Side-chain variation in a minibinder against ribonuclease VapC

The target is ribonuclease VapC from Cyanobacteriota.

Target sequence: MKILVDTNIILDFLLEREPFLEDAAALFQAIESGLAIGYATATTLTNIFYIARRHTQSIERARQAVRTILAVMRICPVNRAVLRHALEFEIPDFEDAVQIACAFDRRLDAIVTRDLRFAASPIRVLTVRRLLEQLVPTE

Starting binder sequence: QPLSPAEEKRLAAAAIRKYEAYERYKRENGPSITLDDFLRYLERAYRAGNTRVATREDLIGFRLFVERYRRMKSALRQ

Predicted structure:
Amino acid sequence: MKILVDTNIILDFLLEREPFLEDAAALFQAIESGLAIGYATATTLTNIFYIARRHTQSIERARQAVRTILAVMRICPVNRAVLRHALEFEIPDFEDAVQIACAFDRRLDAIVTRDLRFAASPIRVLTVRRLLEQLVPTE
Amino acid sequence: QPLSPAEEKRLAAAAIRKYEAYERYKRENGPSITLDDFLRYLERAYRAGNTRVATREDLIGFRLFVERYRRMKSALRQ
Repeated sequence: MKILVDTNIILDFLLEREPFLEDAAALFQAIESGLAIGYATATTLTNIFYIARRHTQSIERARQAVRTILAVMRICPVNRAVLRHALEFEIPDFEDAVQIACAFDRRLDAIVTRDLRFAASPIRVLTVRRLLEQLVPTE
Repeated sequence: QPLSPAEEKRLAAAAIRKYEAYERYKRENGPSITLDDFLRYLERAYRAGNTRVATREDLIGFRLFVERYRRMKSALRQ
């Protein structure tokens, strides 16, 4: 199962944001083990660097945060076609539109997010818990 | 020493299954329940022979999950 992981979930993991950290950790262990294939956009990684640098006040720690994500996740490129598709979606947040366009253009199975405001997405949207249930059914 | 890819997937699946049970357990018993509390619960069930609650693979997988969770928590602090 190929999934695009929303920036906020990656931040939950890297910044240890409660009460979401446990779900984020479970997702990243599923990706690291090969139960799912996790993608992030290139713009997500630049955001991660900026936020990690502000959080830690360290360029080296921000670089390490990016290395950690690159070791575990695949990257969706953000090219002209992706940007054009993002502009066609009726989604007020352009960064969200870019994530959806990347997932759509790369034919990913779902976008994983805490926030179901992606309701207009042409790609299936899942919470972390719903994704985990699809990867490993409880019943 | 290192797990095979197949072992890693099996143990991760067991860990995720128990993580989902932990989330239900926490919903029923209160938000103060921790991963460590649930691991102790699984260990007691296993010692009592209740394989419907915890198999040996469940314990191995969930212990690894809890260990990795603890290591991950400080990735940006060093």

However plausible they seem, all structures and binding effects described here are computed rather than measured.

The first step makes the mutation Tyr19→Lys in the binder's first helix. The tyrosine lies against target Glu22, Asp23, Ala26 and Leu132 and hydrogen-bonds to both the side chain and backbone of Asp23. Predicted binding is greatly reduced, and the starting design is retained. The lysine still touches target Glu22 and forms a salt bridge with Asp23, but it loses Ala26 and Leu132 and sits near the positive Arg129. An ion pair is apparently a poor substitute for a ring that combines nonpolar packing with hydrogen bonding.

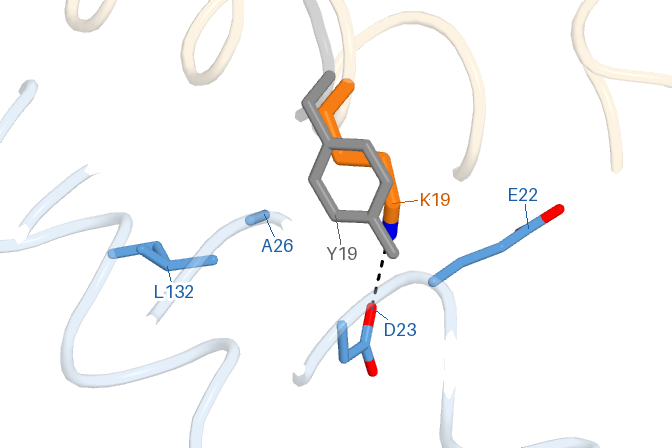
Tyr19→Lys, with the old side chain in gray, the new one in orange, and target Glu22, Asp23, Ala26 and Leu132 in blue. Dashes in these pictures mark polar contacts in a single prediction; only those that persist from model to model count as bonds in the text.

Step two introduces Glu23→Lys/Arg24→Pro/Arg77→Glu. In the first helix, Glu23 pairs with target Arg129 and Arg24 grazes target Thr138; in the third, Arg77 pairs with target Glu16. The combination is predicted to impair binding severely and is dropped. The binder can no longer be placed reliably. Reversing the charges of salt-bridge partners and putting proline in a helix could each be responsible.

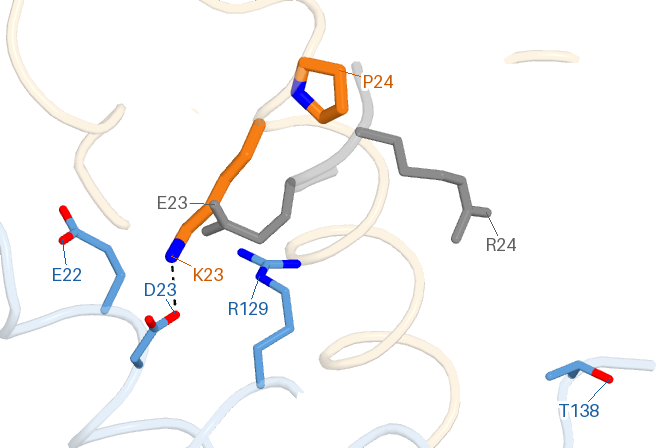
Glu23→Lys/Arg24→Pro with target Glu22, Asp23, Arg129 and Thr138.

Step three, Ala12→Glu, replaces a small first-helix residue resting on target Leu35. Predicted binding is sharply reduced, so alanine stays. No dependable bound arrangement emerges, perhaps because a longer, charged side chain is hard to accommodate against a leucine.

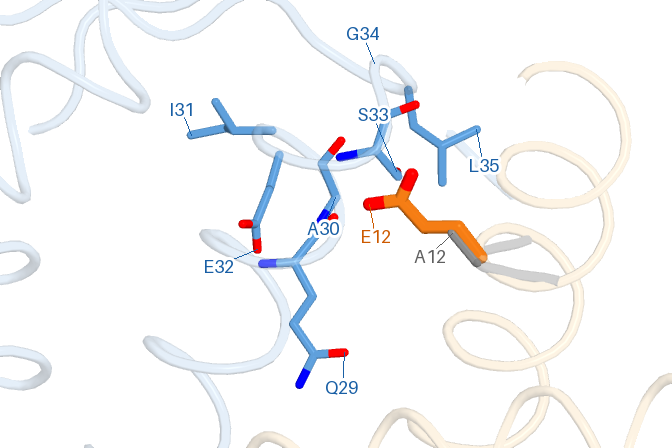
Ala12→Glu, overlaid on the earlier design's pose, with target residues Gln29 through Leu35.

In step four, Leu76→Tyr alters a third-helix residue that contacts target Leu14 and Leu15. The mutation is predicted to improve binding, and this variant becomes the best design so far. The tyrosine lies against target Glu16 instead. Its more polar ring may suit that loop, although the contacts alone do not explain the gain.

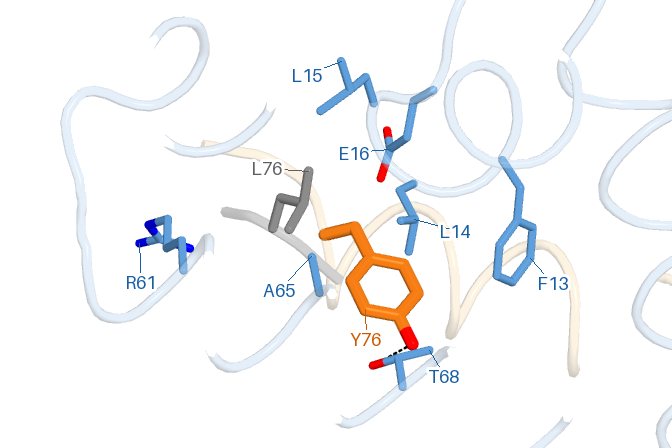
Leu76→Tyr with target residues including Phe13, Leu14, Leu15 and Glu16.

Step five applies Ile16→Asn/Arg17→Gly/Leu35→Met. In the first helix, Ile16 touches target Leu132 and Val136, and Arg17 also meets Val136; the binder's own Leu35, in the second helix, touches target Glu22. Together the mutations are predicted to diminish binding greatly, and none is kept. The position of the binder becomes uncertain. Lost hydrophobic contact and the flexibility of glycine are plausible causes that this step cannot separate.

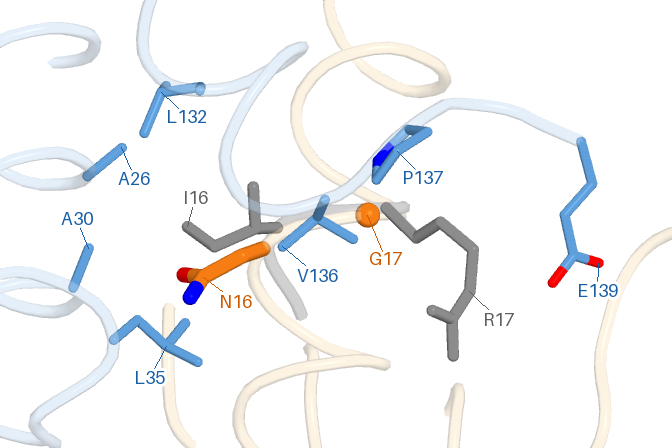
Ile16→Asn/Arg17→Gly, overlaid on the earlier design's pose, near target Ala26, Leu132 and Val136.

Step six tests Ala13→Phe, at a first-helix position in contact with target Val136. Predicted binding is much reduced, and the mutation is rejected. The ring reaches target Leu35 and Pro137 as well as Val136, so lost contact is not the explanation. Its bulk may prevent the helix from seating comfortably.

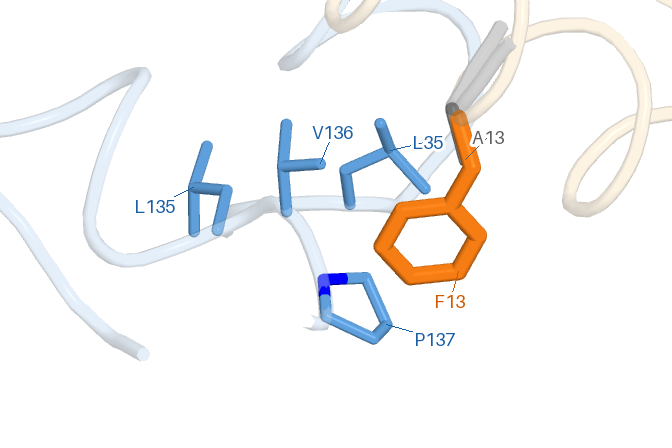
Ala13→Phe with target Leu35, Leu135, Val136 and Pro137.

Step seven combines Lys9→Tyr/Ala12→Pro/Arg17→Val along the first helix. Lys9 meets target Gly34 and Leu35, Ala12 meets the same leucine, and Arg17 meets target Val136. This set is predicted to impair binding heavily and is discarded. With no trustworthy model of the complex, new contacts cannot be assigned. Proline may distort the helix, but the other mutations could contribute.

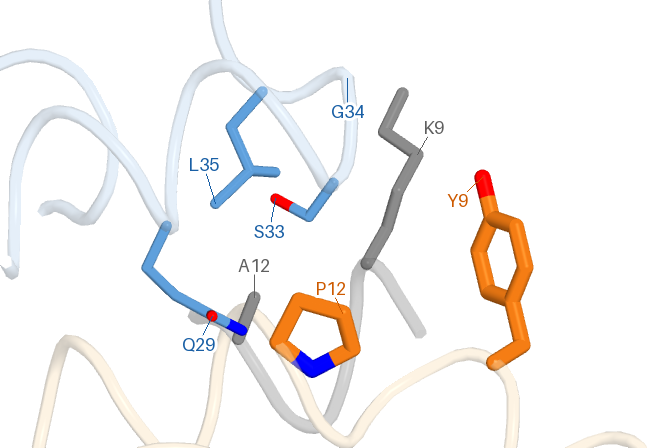
Lys9→Tyr/Ala12→Pro with target Gln29, Ser33, Gly34 and Leu35.

Step eight makes Glu20→Leu in the first helix, where the glutamate touches target Glu133 and Thr138 and hydrogen-bonds to the Glu133 backbone. The mutation is predicted to boost binding and joins Tyr76 in the best design so far. Leucine settles against target Leu132 and Glu133, probably helping by adding nonpolar contact and removing a negative charge beside an acidic residue. Elsewhere, binder Arg68 gains a hydrogen bond to target Gln29 and a salt bridge with Glu32.

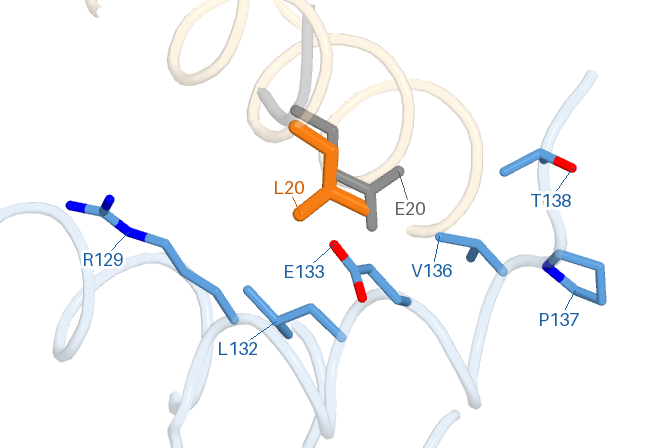
Glu20→Leu with target residues including Arg129, Leu132, Glu133 and Thr138.

Step nine introduces Lys9→Leu/Tyr22→Asn/Lys73→Asn. At this point Lys9 touches target Leu35, first-helix Tyr22 hydrogen-bonds to target Glu22, and third-helix Lys73 pairs with target Glu18 while resting on Leu21. Predicted binding is strongly reduced, and the set is not adopted. Leu9 contacts target Gly34 and Leu35, but Asn22 has no stable partner and Asn73 only brushes the surface. The asparagines seem too short to maintain the polar links, though neither is tested alone.

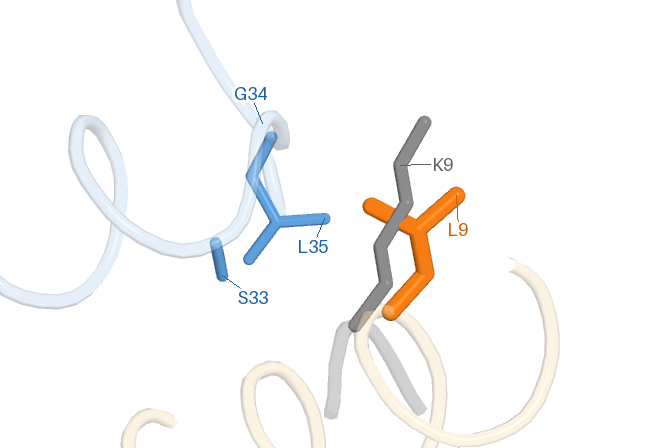
Lys9→Leu with target Ser33, Gly34 and Leu35.

In step ten, Ile16→Arg replaces a side chain now nestled among target Ala30, Leu132 and Val136. It is predicted to diminish binding drastically, so isoleucine remains. No convincing placement of the binder is found. This hydrophobic patch presumably offers little to compensate for burying a long, charged group.

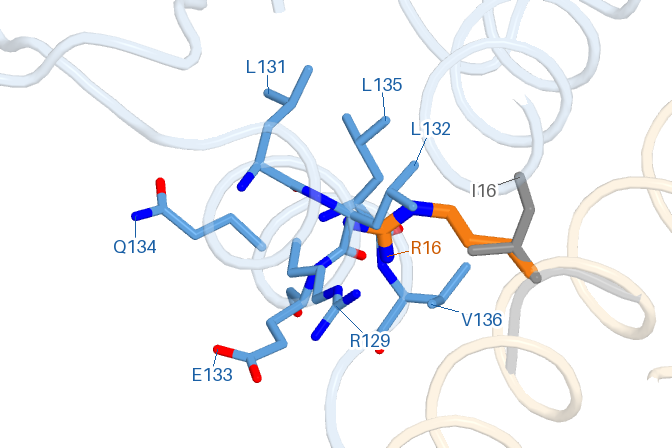
Ile16→Arg, overlaid on the earlier design's pose, near target Arg129, Leu132, Glu133 and Val136.

Step eleven, Tyr69→Phe, removes the hydroxyl from a third-helix residue that hydrogen-bonds to target Glu18 and covers Leu21, Glu22 and Ala25. Predicted binding is essentially unchanged, and the best design so far keeps tyrosine. Phenylalanine covers the same residues without the hydrogen bond, suggesting that the ring matters more than the hydroxyl.

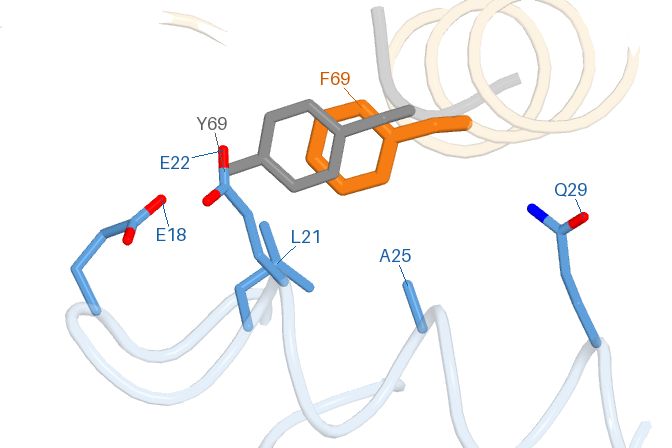
Tyr69→Phe with target Glu18, Leu21, Glu22, Ala25 and Gln29.

Step twelve applies Glu23→Leu/Lys73→Arg/Tyr76→Leu. Binder Glu23 pairs with target Arg129 but also lies close to the target's acidic Glu22 and Asp23. Lys73 engages target Glu18 and Leu21, while Tyr76 by now makes no lasting contact. Predicted binding is improved, and all three mutations are carried forward, restoring the original leucine at position 76. Leu23 rests against target Arg129, Arg73 keeps target Leu21 and forms a salt bridge with Glu16, and Leu76 also touches that glutamate. Relief of repulsion at position 23 and the new ion pair may both help, but their contributions are not isolated.

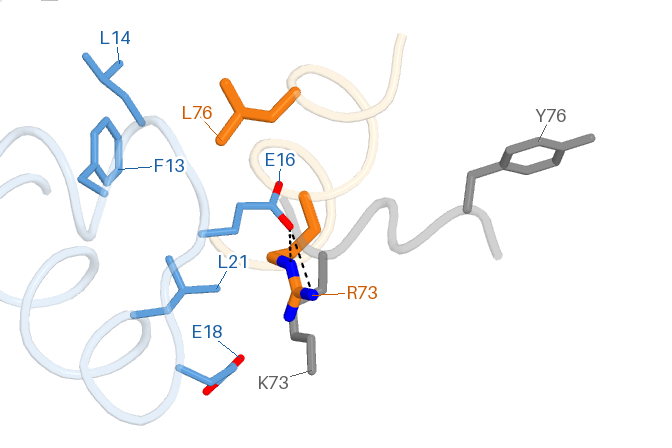
Lys73→Arg/Tyr76→Leu with target Phe13, Leu14, Glu16, Glu18 and Leu21.

Step thirteen makes Arg68→Val in the third helix, where the arginine leans on target Gln29. The mutation is predicted to impair binding severely and is set aside. The binder adopts a different pose, with valine against target Arg61, Gln64 and Ala65. A short, branched residue that favors helices less may be unable to support the earlier arrangement.

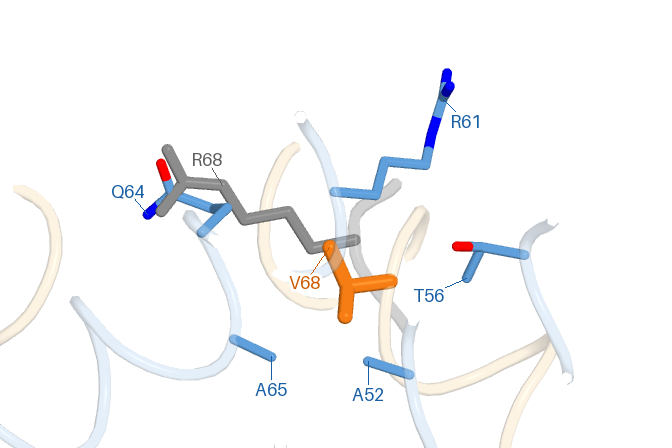
Arg68→Val, with the old binder overlaid on the new pose, near target Arg61, Gln64 and Ala65.

Step fourteen tests Ile16→Asn alone, with the isoleucine currently touching target Ala26, Leu132 and Val136. Predicted binding is reduced, and the mutation is not retained. Asparagine keeps Leu132 and Val136 but loses Ala26. Its polar amide probably suits this patch poorly, while its modest size may explain why the penalty is milder than for arginine.

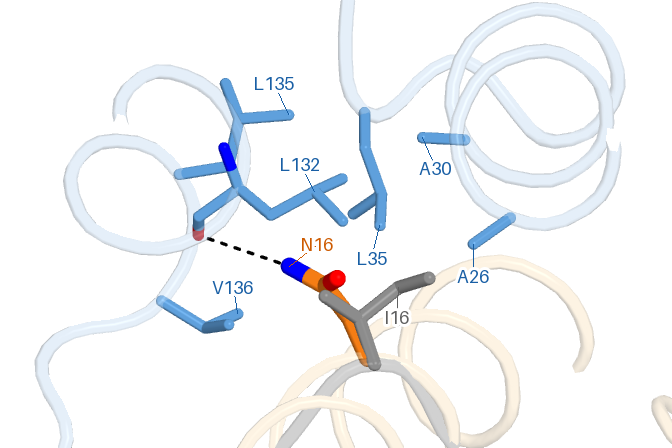
Ile16→Asn with target residues including Ala26, Ala30, Leu132 and Val136.

Step fifteen combines Leu20→Phe/Phe65→Leu/Tyr69→Gln. Leu20 contacts target Leu132 and Glu133, third-helix Phe65 contacts target Ala26 and Gln29, and Tyr69 spans target Leu21, Glu22 and Ala25. The variant is predicted to diminish binding greatly and is rejected. Phe20 and Leu65 keep their predecessors' neighbors, although a backbone hydrogen bond from position 65 to target Gln29 disappears, and Gln69 retains only target Ala25. Reduced aromatic coverage is a reasonable explanation, but added bulk at position 20 cannot be excluded.

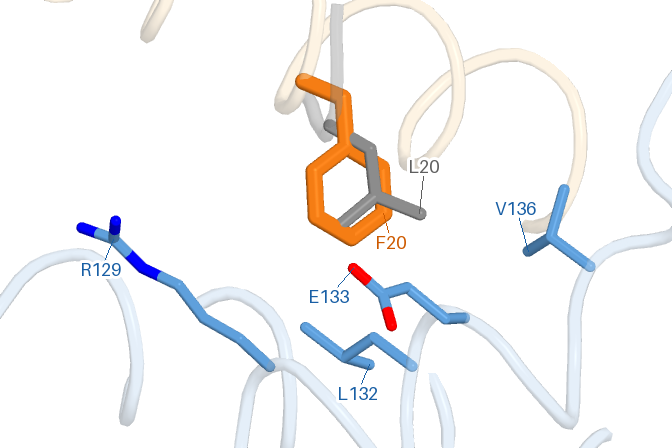
Leu20→Phe with target Arg129, Leu132, Glu133 and Val136.

Step sixteen introduces Lys9→Asn/Ala12→Ile/Lys26→Asn in the first helix. Lys9 touches target Gly34, Ala12 touches target Leu35, and Lys26 forms a salt bridge with target Glu22. Predicted binding is sharply reduced, leaving the best design so far in place. The binder shifts: Asn9 hydrogen-bonds to the backbone of target Ser33, Ile12 only skims the target, and Asn26 finds no steady partner. Binder Tyr19 also loses its bond to the backbone of target Asp23. Crowding at position 12 and the missing salt bridge may share the blame.

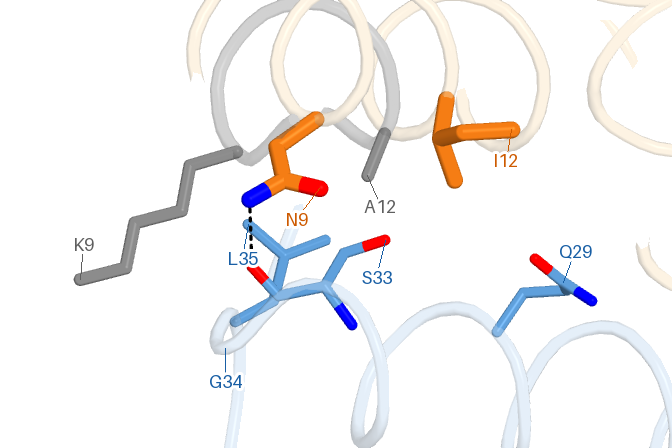
Lys9→Asn/Ala12→Ile with target Gln29, Ser33, Gly34 and Leu35.

The best design overall is that of step twelve, which differs from the start by Glu20→Leu/Glu23→Leu/Lys73→Arg. Its predicted binding is greatly improved over the starting design, and its interface is modelled with confidence.

Final binder sequence: QPLSPAEEKRLAAAAIRKYLAYLRYKRENGPSITLDDFLRYLERAYRAGNTRVATREDLIGFRLFVERYRRMRSALRQ

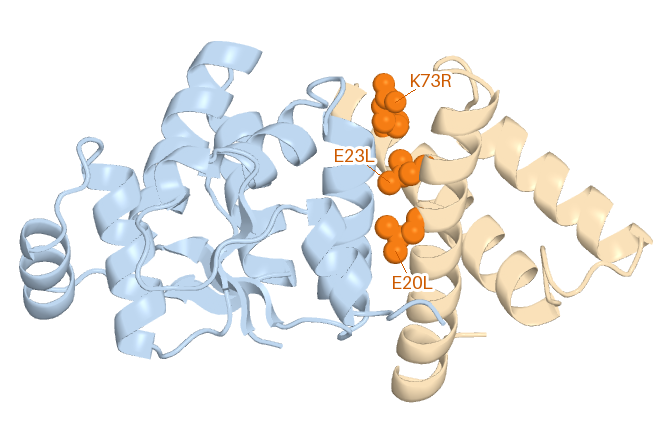
The final complex, with the target in pale blue, the binder in pale orange, and side chains that differ from the start as orange spheres.

Against this target, the predictions favor an interface carried by the binder's first and third helices. The first helix needs a hydrophobic residue such as Ile16 against target Leu132 and Val136, and Tyr19 to combine packing with hydrogen bonds to target Asp23. Leucine is favored over glutamate at binder position 20 and, on the evidence of a combined step, at 23. Positions 12 and 13, beside target Leu35, do best as alanine.

On the third helix, the predictions support a ring at position 69, either tyrosine or phenylalanine, and arginine over valine at 68. Phe65, Arg73 opposite target Glu16, and the first-helix pair Tyr22 and Lys26 around target Glu22 also appear worth keeping, although they are tested only in combinations. Position 76 accepts leucine or tyrosine, with tyrosine ahead in the only direct comparison. The predictions disfavor polar or charged residues at binder position 16, lysine at 19, glutamate at 12 and a bulky ring at 13, and probably also proline within the first helix and the shortening of side chains that reach the target's acidic residues.